Designing a minibinder against TnpV

The target is the TnpV protein from Actinomycetes, and the sequence used here may be one domain of it. Its binding site is a helical surface that mixes nonpolar side chains with polar and charged ones.

Target sequence: MEGMTMNQFGADAEKHWKGIRAEEYALIEDPTRYFTELGERIAAEIERRTNEQERQQKAGQSEDFMANLAGLNNVAMTVRDDVMREMAFTEPGTTM

Starting minibinder, 64 residues: MSSMARKLKRLLELLIEALRKAGPEDQPEPIRLLRQVLQLLKSYADPDDYREFRRMAIDAVRAI

Backbone model:
């Protein structure tokens, strides 16, 4: 019925555009659908990069248990920040 | 539950176990990491699941 619920990534991207790119935001035909779909693409990319780095990290793990857990947190945080910068905060015309 | 939320839940559980086994000098690091995991879970978990995870962490900290 309503279908998809906008995730936090989509909501954050929409807030950024409404506040900083109001004219560009106004040109979007269906903003709710646009940012709901963008949020899902961001979540998928974050998962993809995190899995890839987790696989590489397995090859090097033999160290302190707590250091390994801290590393996993850092990867998750860094990947999220990078993907949001690349996919949410990039101008619409530059990602085509 | 998303794959990321499942991974972060597992990490949360490991950190709680580490906190339970830590002596006083070793407790600050698991607590610091628990806060970070909860921030990440806020982005990935449903609101109801997030509240459960937050409660699990709070209970673990209060038990030490």
């Amino acid at each position: 019925m309503e279908g998809m619920t906008m995730n936090q990534f989509g909501a954050d991207a929409e807030k950024h555009w409404k506040g900083i790119r109001a004219e560009e935001y106004a040109l979007i035909e269906d903003p709710t659908r646009y940012f709901t779909e963008l949020g899902e693409r961001i979540a998928a990319e974050i998962e993809r990069r995190t899995n890839e780095q987790e696989r590489q990290q397995k090859a090097g793990q033999s160290e302190d248990f707590m250091a390994n857990l801290a590393g996993l947190n850092n990867v998750a945080m860094t990947v999220r920040d990078d993907v949001m910068r690349e996919m949410a905060f990039t101008e619409p015309g530059t990602t085509m | 539950m998303s794959s990321m939320a499942r991974k972060l839940k597992r990490l949360l559980e490991l950190l709680i176990e580490a906190l339970r086994k830590a002596g006083p000098e070793d407790q600050p690091e698991p607590i610091r990491l628990l806060r970070q995991v909860l921030q990440l879970l806020k982005s990935y978990a449903d609101p109801d699941d997030y509240r459960e995870f937050r409660r699990m962490a709070i209970d673990a900290v209060r038990a030490i």

All structures and binding effects here are model predictions, and experiments might show something different. Each mutant is made from, and compared with, the parent sequence, meaning the best design so far. Mutations are always in the binder, which meets the target through its first two helices.

1. What does p.Tyr44His do in helix 2, where the binder's tyrosine rests against target Phe9 and Ile46? Predicted binding is stronger, and this mutant becomes the parent sequence. His44 keeps the contact with Phe9 but gives up Ile46. A smaller, more polar ring may suit this end of the site, though the contacts alone do not explain the gain.

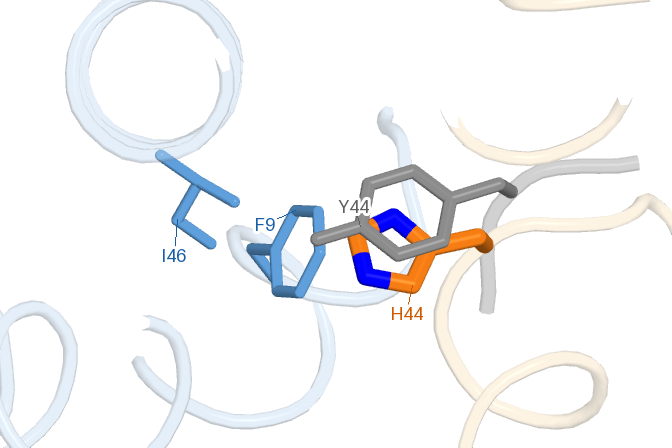
Close-up of p.Tyr44His, with the old side chain in gray, the new one in orange and target residues Phe9 and Ile46 in blue. Throughout, dashed lines are the polar contacts of just the one model drawn; only those that persist from model to model count as bonds in the text.

2. Binder Pro30, early in helix 2, lies against target Met66, so how does p.Pro30Ile fare? It ranks far lower and is set aside. No reliable bound structure emerges. Proline's compact ring restricts the backbone and often suits the start of a helix, a role that branched isoleucine may fill poorly.

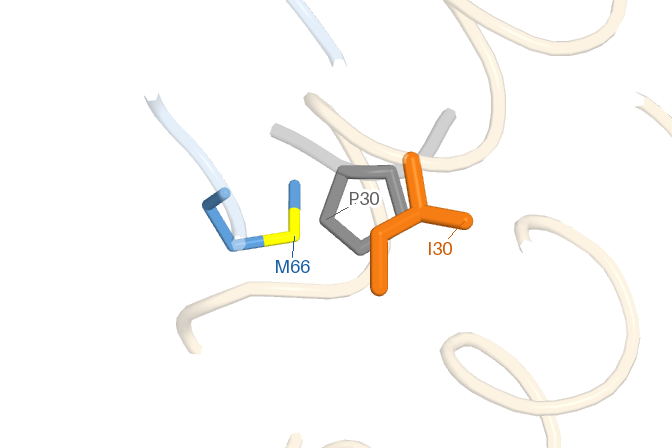
The p.Pro30Ile mutation beside target Met66.

3. What follows from p.Lys7His in helix 1, where the lysine hydrogen-bonds to target Asn51 and forms a salt bridge with target Glu54? The mutant is expected to be a much weaker binder, so Lys7 stays. Its placement on the target is uncertain. Histidine is shorter and mostly uncharged at neutral pH, so it probably cannot reproduce those bonds.

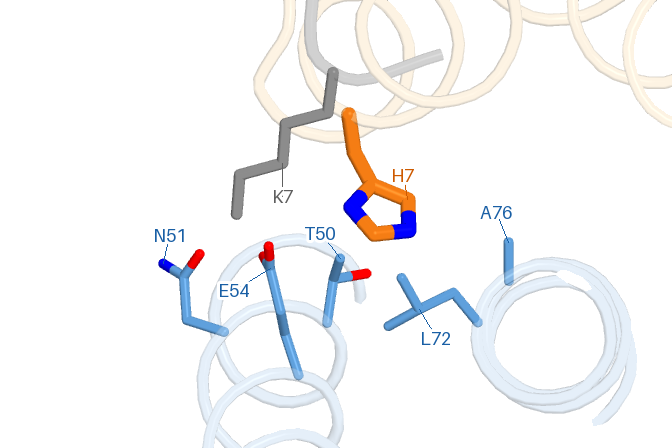
The p.Lys7His mutation among target Thr50, Asn51, Glu54, Leu72 and Ala76.

4. How does p.Met4Ile/p.Leu14Ala affect helix 1, where Met4 touches target Thr50 and Leu14 meets target Phe65 and Leu69? Predicted binding is far weaker, and neither mutation is kept. The complex cannot be modelled with confidence. Isoleucine adds branching near the backbone and alanine removes nonpolar surface; either or both could be responsible.

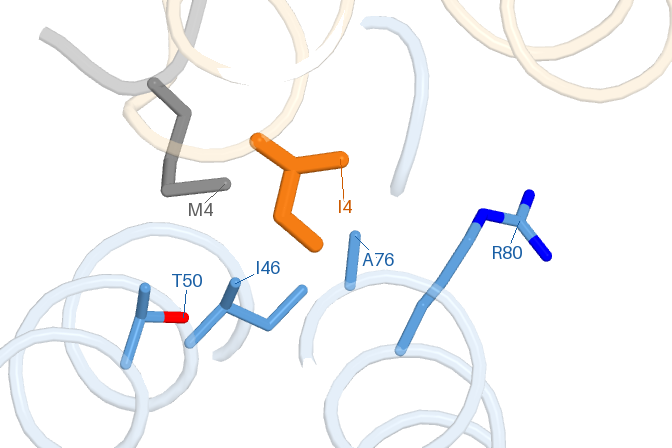
The p.Met4Ile mutation with target Ile46, Thr50, Ala76 and Arg80.

5. In helix 2, Gln36 hydrogen-bonds to target Asn73 and leans on target Met77, while Val37 only grazes Asn73. What happens with p.Gln36Ser/p.Val37Met? The pair ranks far lower and is dropped, with no dependable picture of its contacts. Serine may be too short, or methionine too bulky, but this mutant cannot separate the two effects.

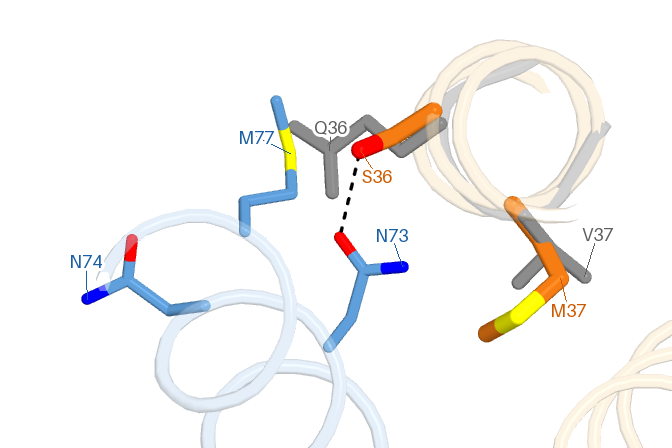
The p.Gln36Ser/p.Val37Met mutations near target Asn73, Asn74 and Met77.

6. What is the effect of p.Leu15Phe, which replaces a helix 1 leucine in contact with target Leu69? A much weaker binder is expected, and the parent sequence stands. How the mutant would sit is unresolved. Both side chains are hydrophobic, which points to shape: a broad, rigid ring may not fit where leucine does.

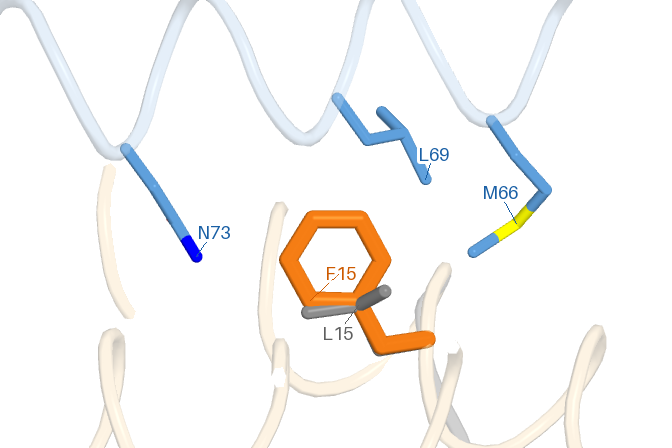
The p.Leu15Phe mutant overlaid on the parent sequence's pose, with target Met66, Leu69 and Asn73.

7. Where does p.Pro30Ile/p.Ser43Asp rank, given that these helix 2 residues touch target Met66 and Phe9, respectively? Far lower, and it is discarded. The prediction offers no trustworthy interface. Since p.Pro30Ile already causes a large drop alone, the result says little about aspartate at binder position 43.

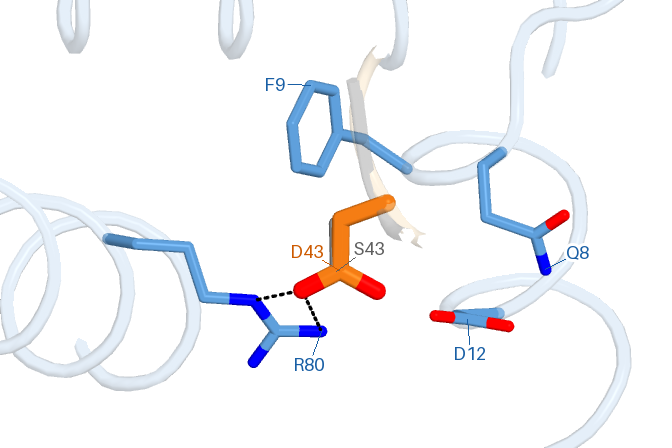
The p.Ser43Asp mutation with target Gln8, Phe9, Asp12 and Arg80.

8. What does p.Leu40Gln change in helix 2, where the leucine nestles against target Ala76, Met77 and Arg80? Predicted binding is about the same, so Leu40 remains. Gln40 still touches Met77 and hydrogen-bonds to its backbone and to target Asn73. Binder Ser3 and Met4 gain packing against target Glu47, as does binder Leu11 against Asn73, but binder Leu33 loses its backbone hydrogen bond to Asn73. The gains and losses plausibly cancel.

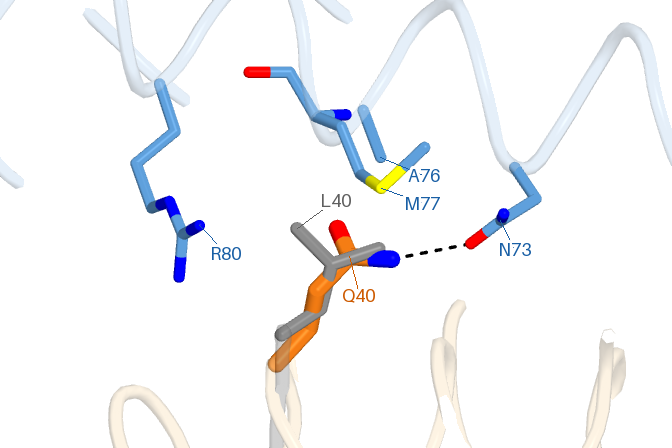
The p.Leu40Gln mutation among target Asn73, Ala76, Met77 and Arg80.

9. On helix 1, Leu11 contacts target Leu69 and Ala18 just brushes target Met66. How does p.Leu11Thr/p.Ala18Trp compare? It is expected to be a far weaker binder and is not carried forward. No clear binding arrangement is found. Threonine may leave a gap, or tryptophan may crowd the interface, but neither change is isolated.

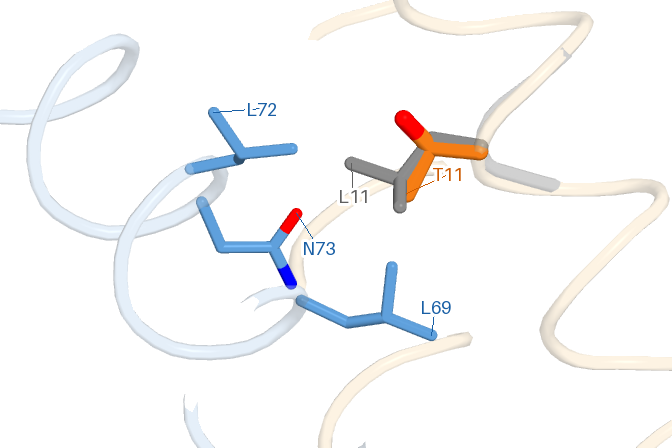
The p.Leu11Thr mutation overlaid on the parent sequence's pose, with target Leu69, Leu72 and Asn73.

10. What comes of p.Leu11Tyr/p.Pro30Asn, which alters the helix 1 contact with target Leu69 and the helix 2 contact with target Met66? Predicted binding is much weaker, leaving the parent sequence in place. The new contacts are too uncertain to read. Losing proline may matter, as with p.Pro30Ile, although tyrosine's bulk could also contribute.

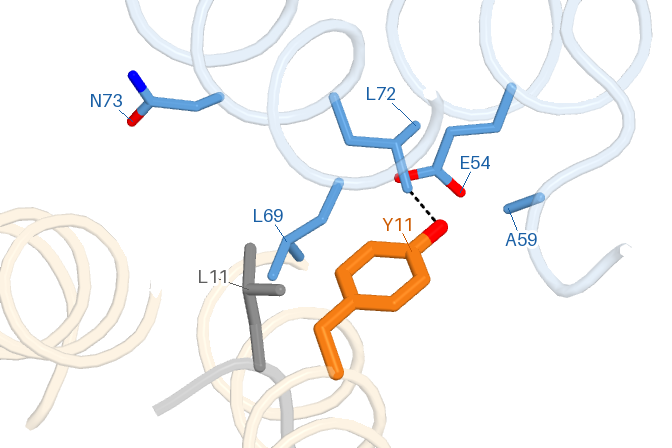
The p.Leu11Tyr mutation with target Glu54, Ala59, Leu69, Leu72 and Asn73.

11. In helix 2, Val37 scarcely reaches target Asn73, and Gln39 makes only glancing contact with target Arg80. What does p.Val37Thr/p.Gln39Asp do? It ranks far higher and becomes the parent sequence. Thr37 hydrogen-bonds to Asn73, while Asp39 forms a salt bridge and a backbone hydrogen bond with Arg80. Binder Ser43 also bonds to Arg80, and binder Met4 and Leu40 settle against target Glu47 and Asn73, respectively, though binder Gln36 loses its hydrogen bond to Asn73. Threonine adds a hydroxyl within valine's outline, and aspartate complements arginine's charge. Both could help, and their shares are unknown.

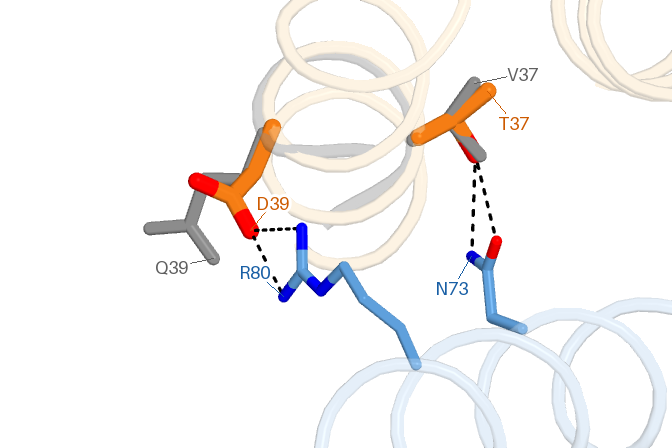
The p.Val37Thr/p.Gln39Asp mutations with target Asn73 and Arg80.

12. How does p.Leu33Asn fare in helix 2, where the leucine touches target Ala70 and makes a backbone hydrogen bond to target Asn73? The mutant is expected to bind much more weakly, so Leu33 is retained. It cannot be placed reliably on the target. Asparagine has the same backbone groups, so the loss of nonpolar packing is the likelier cause.

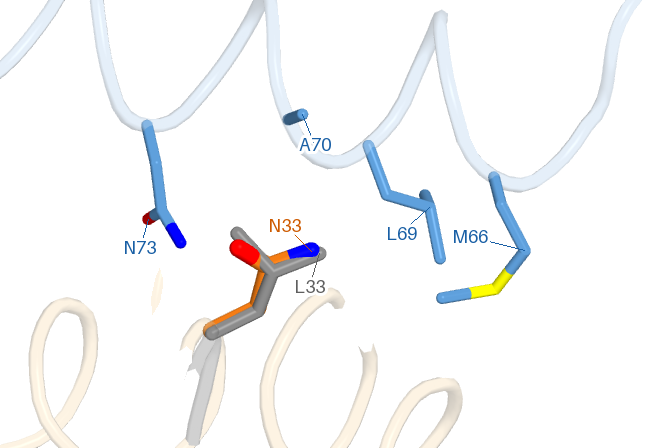
The p.Leu33Asn mutant overlaid on the parent sequence's pose, with target Met66, Leu69, Ala70 and Asn73.

13. What happens when p.Thr37Ser replaces the helix 2 threonine that hydrogen-bonds to target Asn73? Predicted binding is weaker, and Thr37 stays. Ser37 preserves that bond, but target Arg80 loses its backbone hydrogen bond with binder Asp39 and its hydrogen bond with binder Ser43. Threonine's methyl group may help position the helix for these more distant contacts.

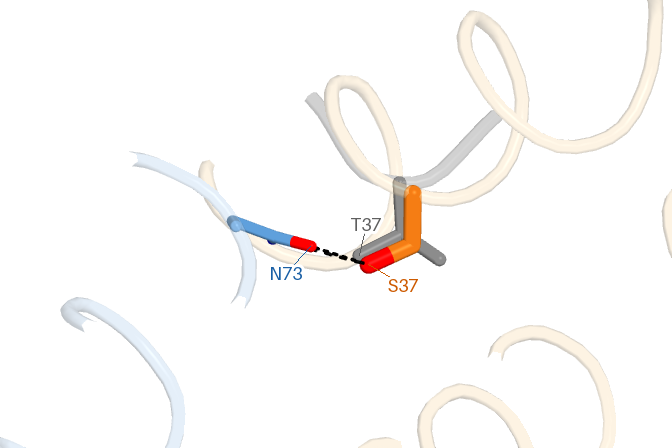
The p.Thr37Ser mutation beside target Asn73.

14. With Lys7 of helix 1 still bonded to target Asn51 and Glu54, where does p.Lys7Asn rank? It ranks far lower and is left behind, without a convincing model of the complex. Asparagine can form hydrogen bonds but, like histidine, lacks lysine's length and dependable positive charge. Reach, charge or both appear to matter.

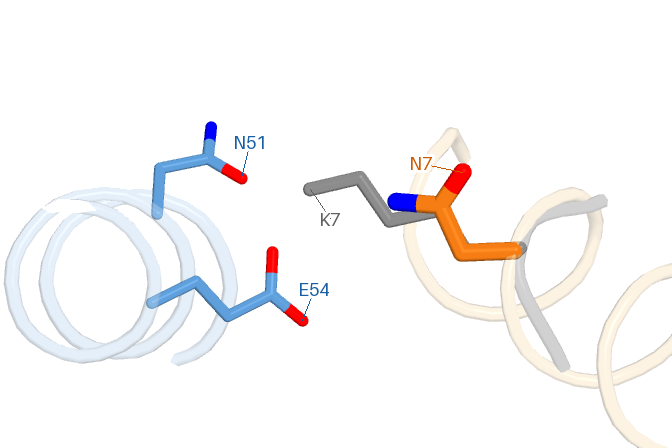
The p.Lys7Asn mutant overlaid on the parent sequence's pose, with target Asn51 and Glu54.

15. What does p.His44Lys do to the helix 2 position that lies against target Phe9? Predicted binding is far weaker, so His44 is kept. The bound geometry is uncertain. Tyrosine and histidine both offer Phe9 a flat ring, for which a flexible, charged chain is probably a poor substitute.

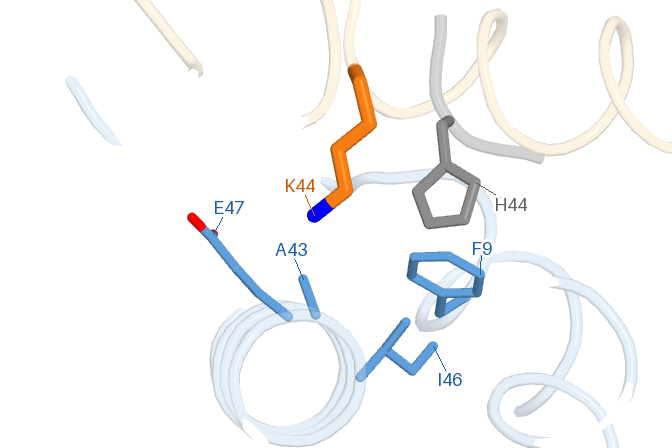
The p.His44Lys mutation with target Phe9, Ala43, Ile46 and Glu47.

16. How does p.Leu11Arg play out in helix 1, where the leucine meets target Leu69? This mutant is expected to be a stronger binder and becomes the parent sequence. On the target, Arg11 forms a salt bridge with Glu54, lies along Leu72 and hydrogen-bonds to Asn73. Binder Leu15 and Glu29 gain contact with target Met66, and binder Gln36 regains its bond to Asn73. Packing is lost between binder Leu14 and target Leu69, and between binder Leu40 and target Arg80. Arginine's long stem probably preserves nonpolar contact while its charged tip engages polar partners.

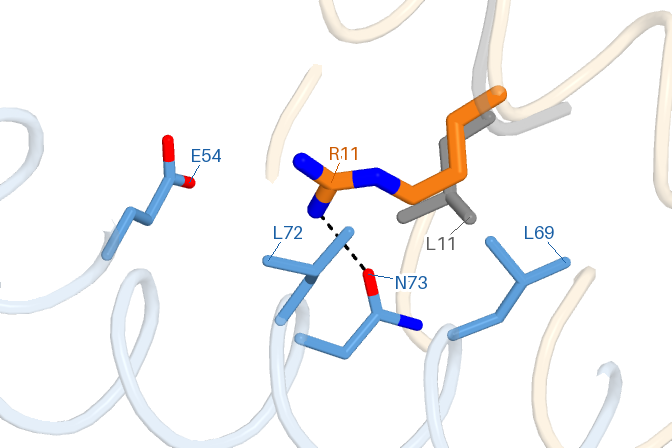
The p.Leu11Arg mutation among target Glu54, Leu69, Leu72 and Asn73.

17. Ala18 in helix 1 lightly touches target Phe65 and Met66, and Lys42 in helix 2 skims target Gln8. What results from p.Ala18Met/p.Lys42Tyr? The ranking is essentially unchanged, and the parent sequence stands. Met18 now packs against Phe65 and Met66, and Tyr42 against Gln8. Extra contact at these margins may be worth little, or the mutations may offset each other.

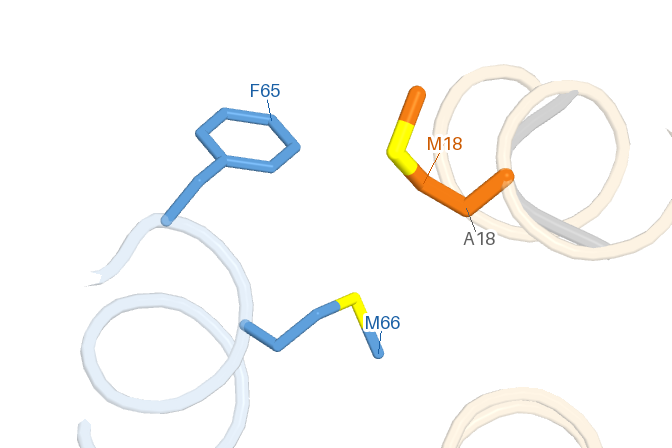
The p.Ala18Met mutation beside target Phe65 and Met66.

The best design overall is mutant 16, which carries p.Leu11Arg/p.Val37Thr/p.Gln39Asp/p.Tyr44His. It ranks far higher than the start, and its interface is predicted with confidence.

Final sequence: MSSMARKLKRRLELLIEALRKAGPEDQPEPIRLLRQTLDLLKSHADPDDYREFRRMAIDAVRAI

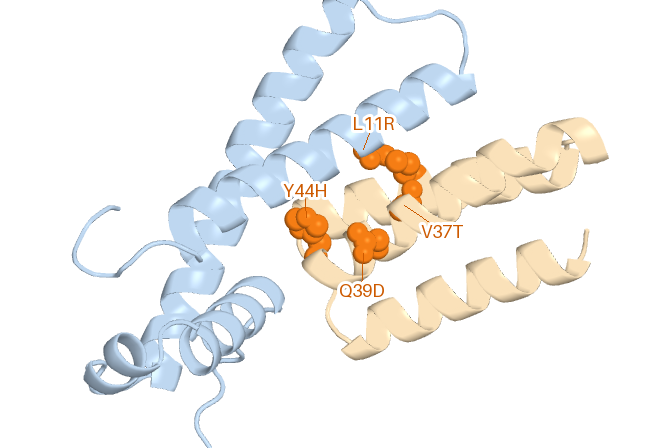
The whole final complex, with the target in pale blue, the binder in pale orange and side chains that differ from the start as orange spheres.

For this target, the predictions favor complementary charges and hydrogen bonds alongside closely fitted nonpolar packing. In helix 1, they favor long, positive side chains facing target Glu54: Lys7, which also reaches target Asn51, and Arg11, which also reaches target Leu72 and Asn73. In helix 2, they favor Thr37 and Asp39 together, facing target Asn73 and Arg80, with threonine preferred to serine. Binder Gln36 and Ser43 join this network, though neither is tested alone.

Around target Phe65, Met66, Leu69 and Ala70, the favored binder keeps Leu15, Pro30 and Leu33, along with Leu14, whose role is not isolated. Against target Phe9, binder position 44 does best with a ring, histidine ahead of tyrosine. Position 40 accepts leucine or glutamine, and enlarging positions 18 and 42 together brings no predicted gain. The binder changes to avoid are shorter, neutral residues at 7, phenylalanine at 15, isoleucine at 30, asparagine at 33 and lysine at 44.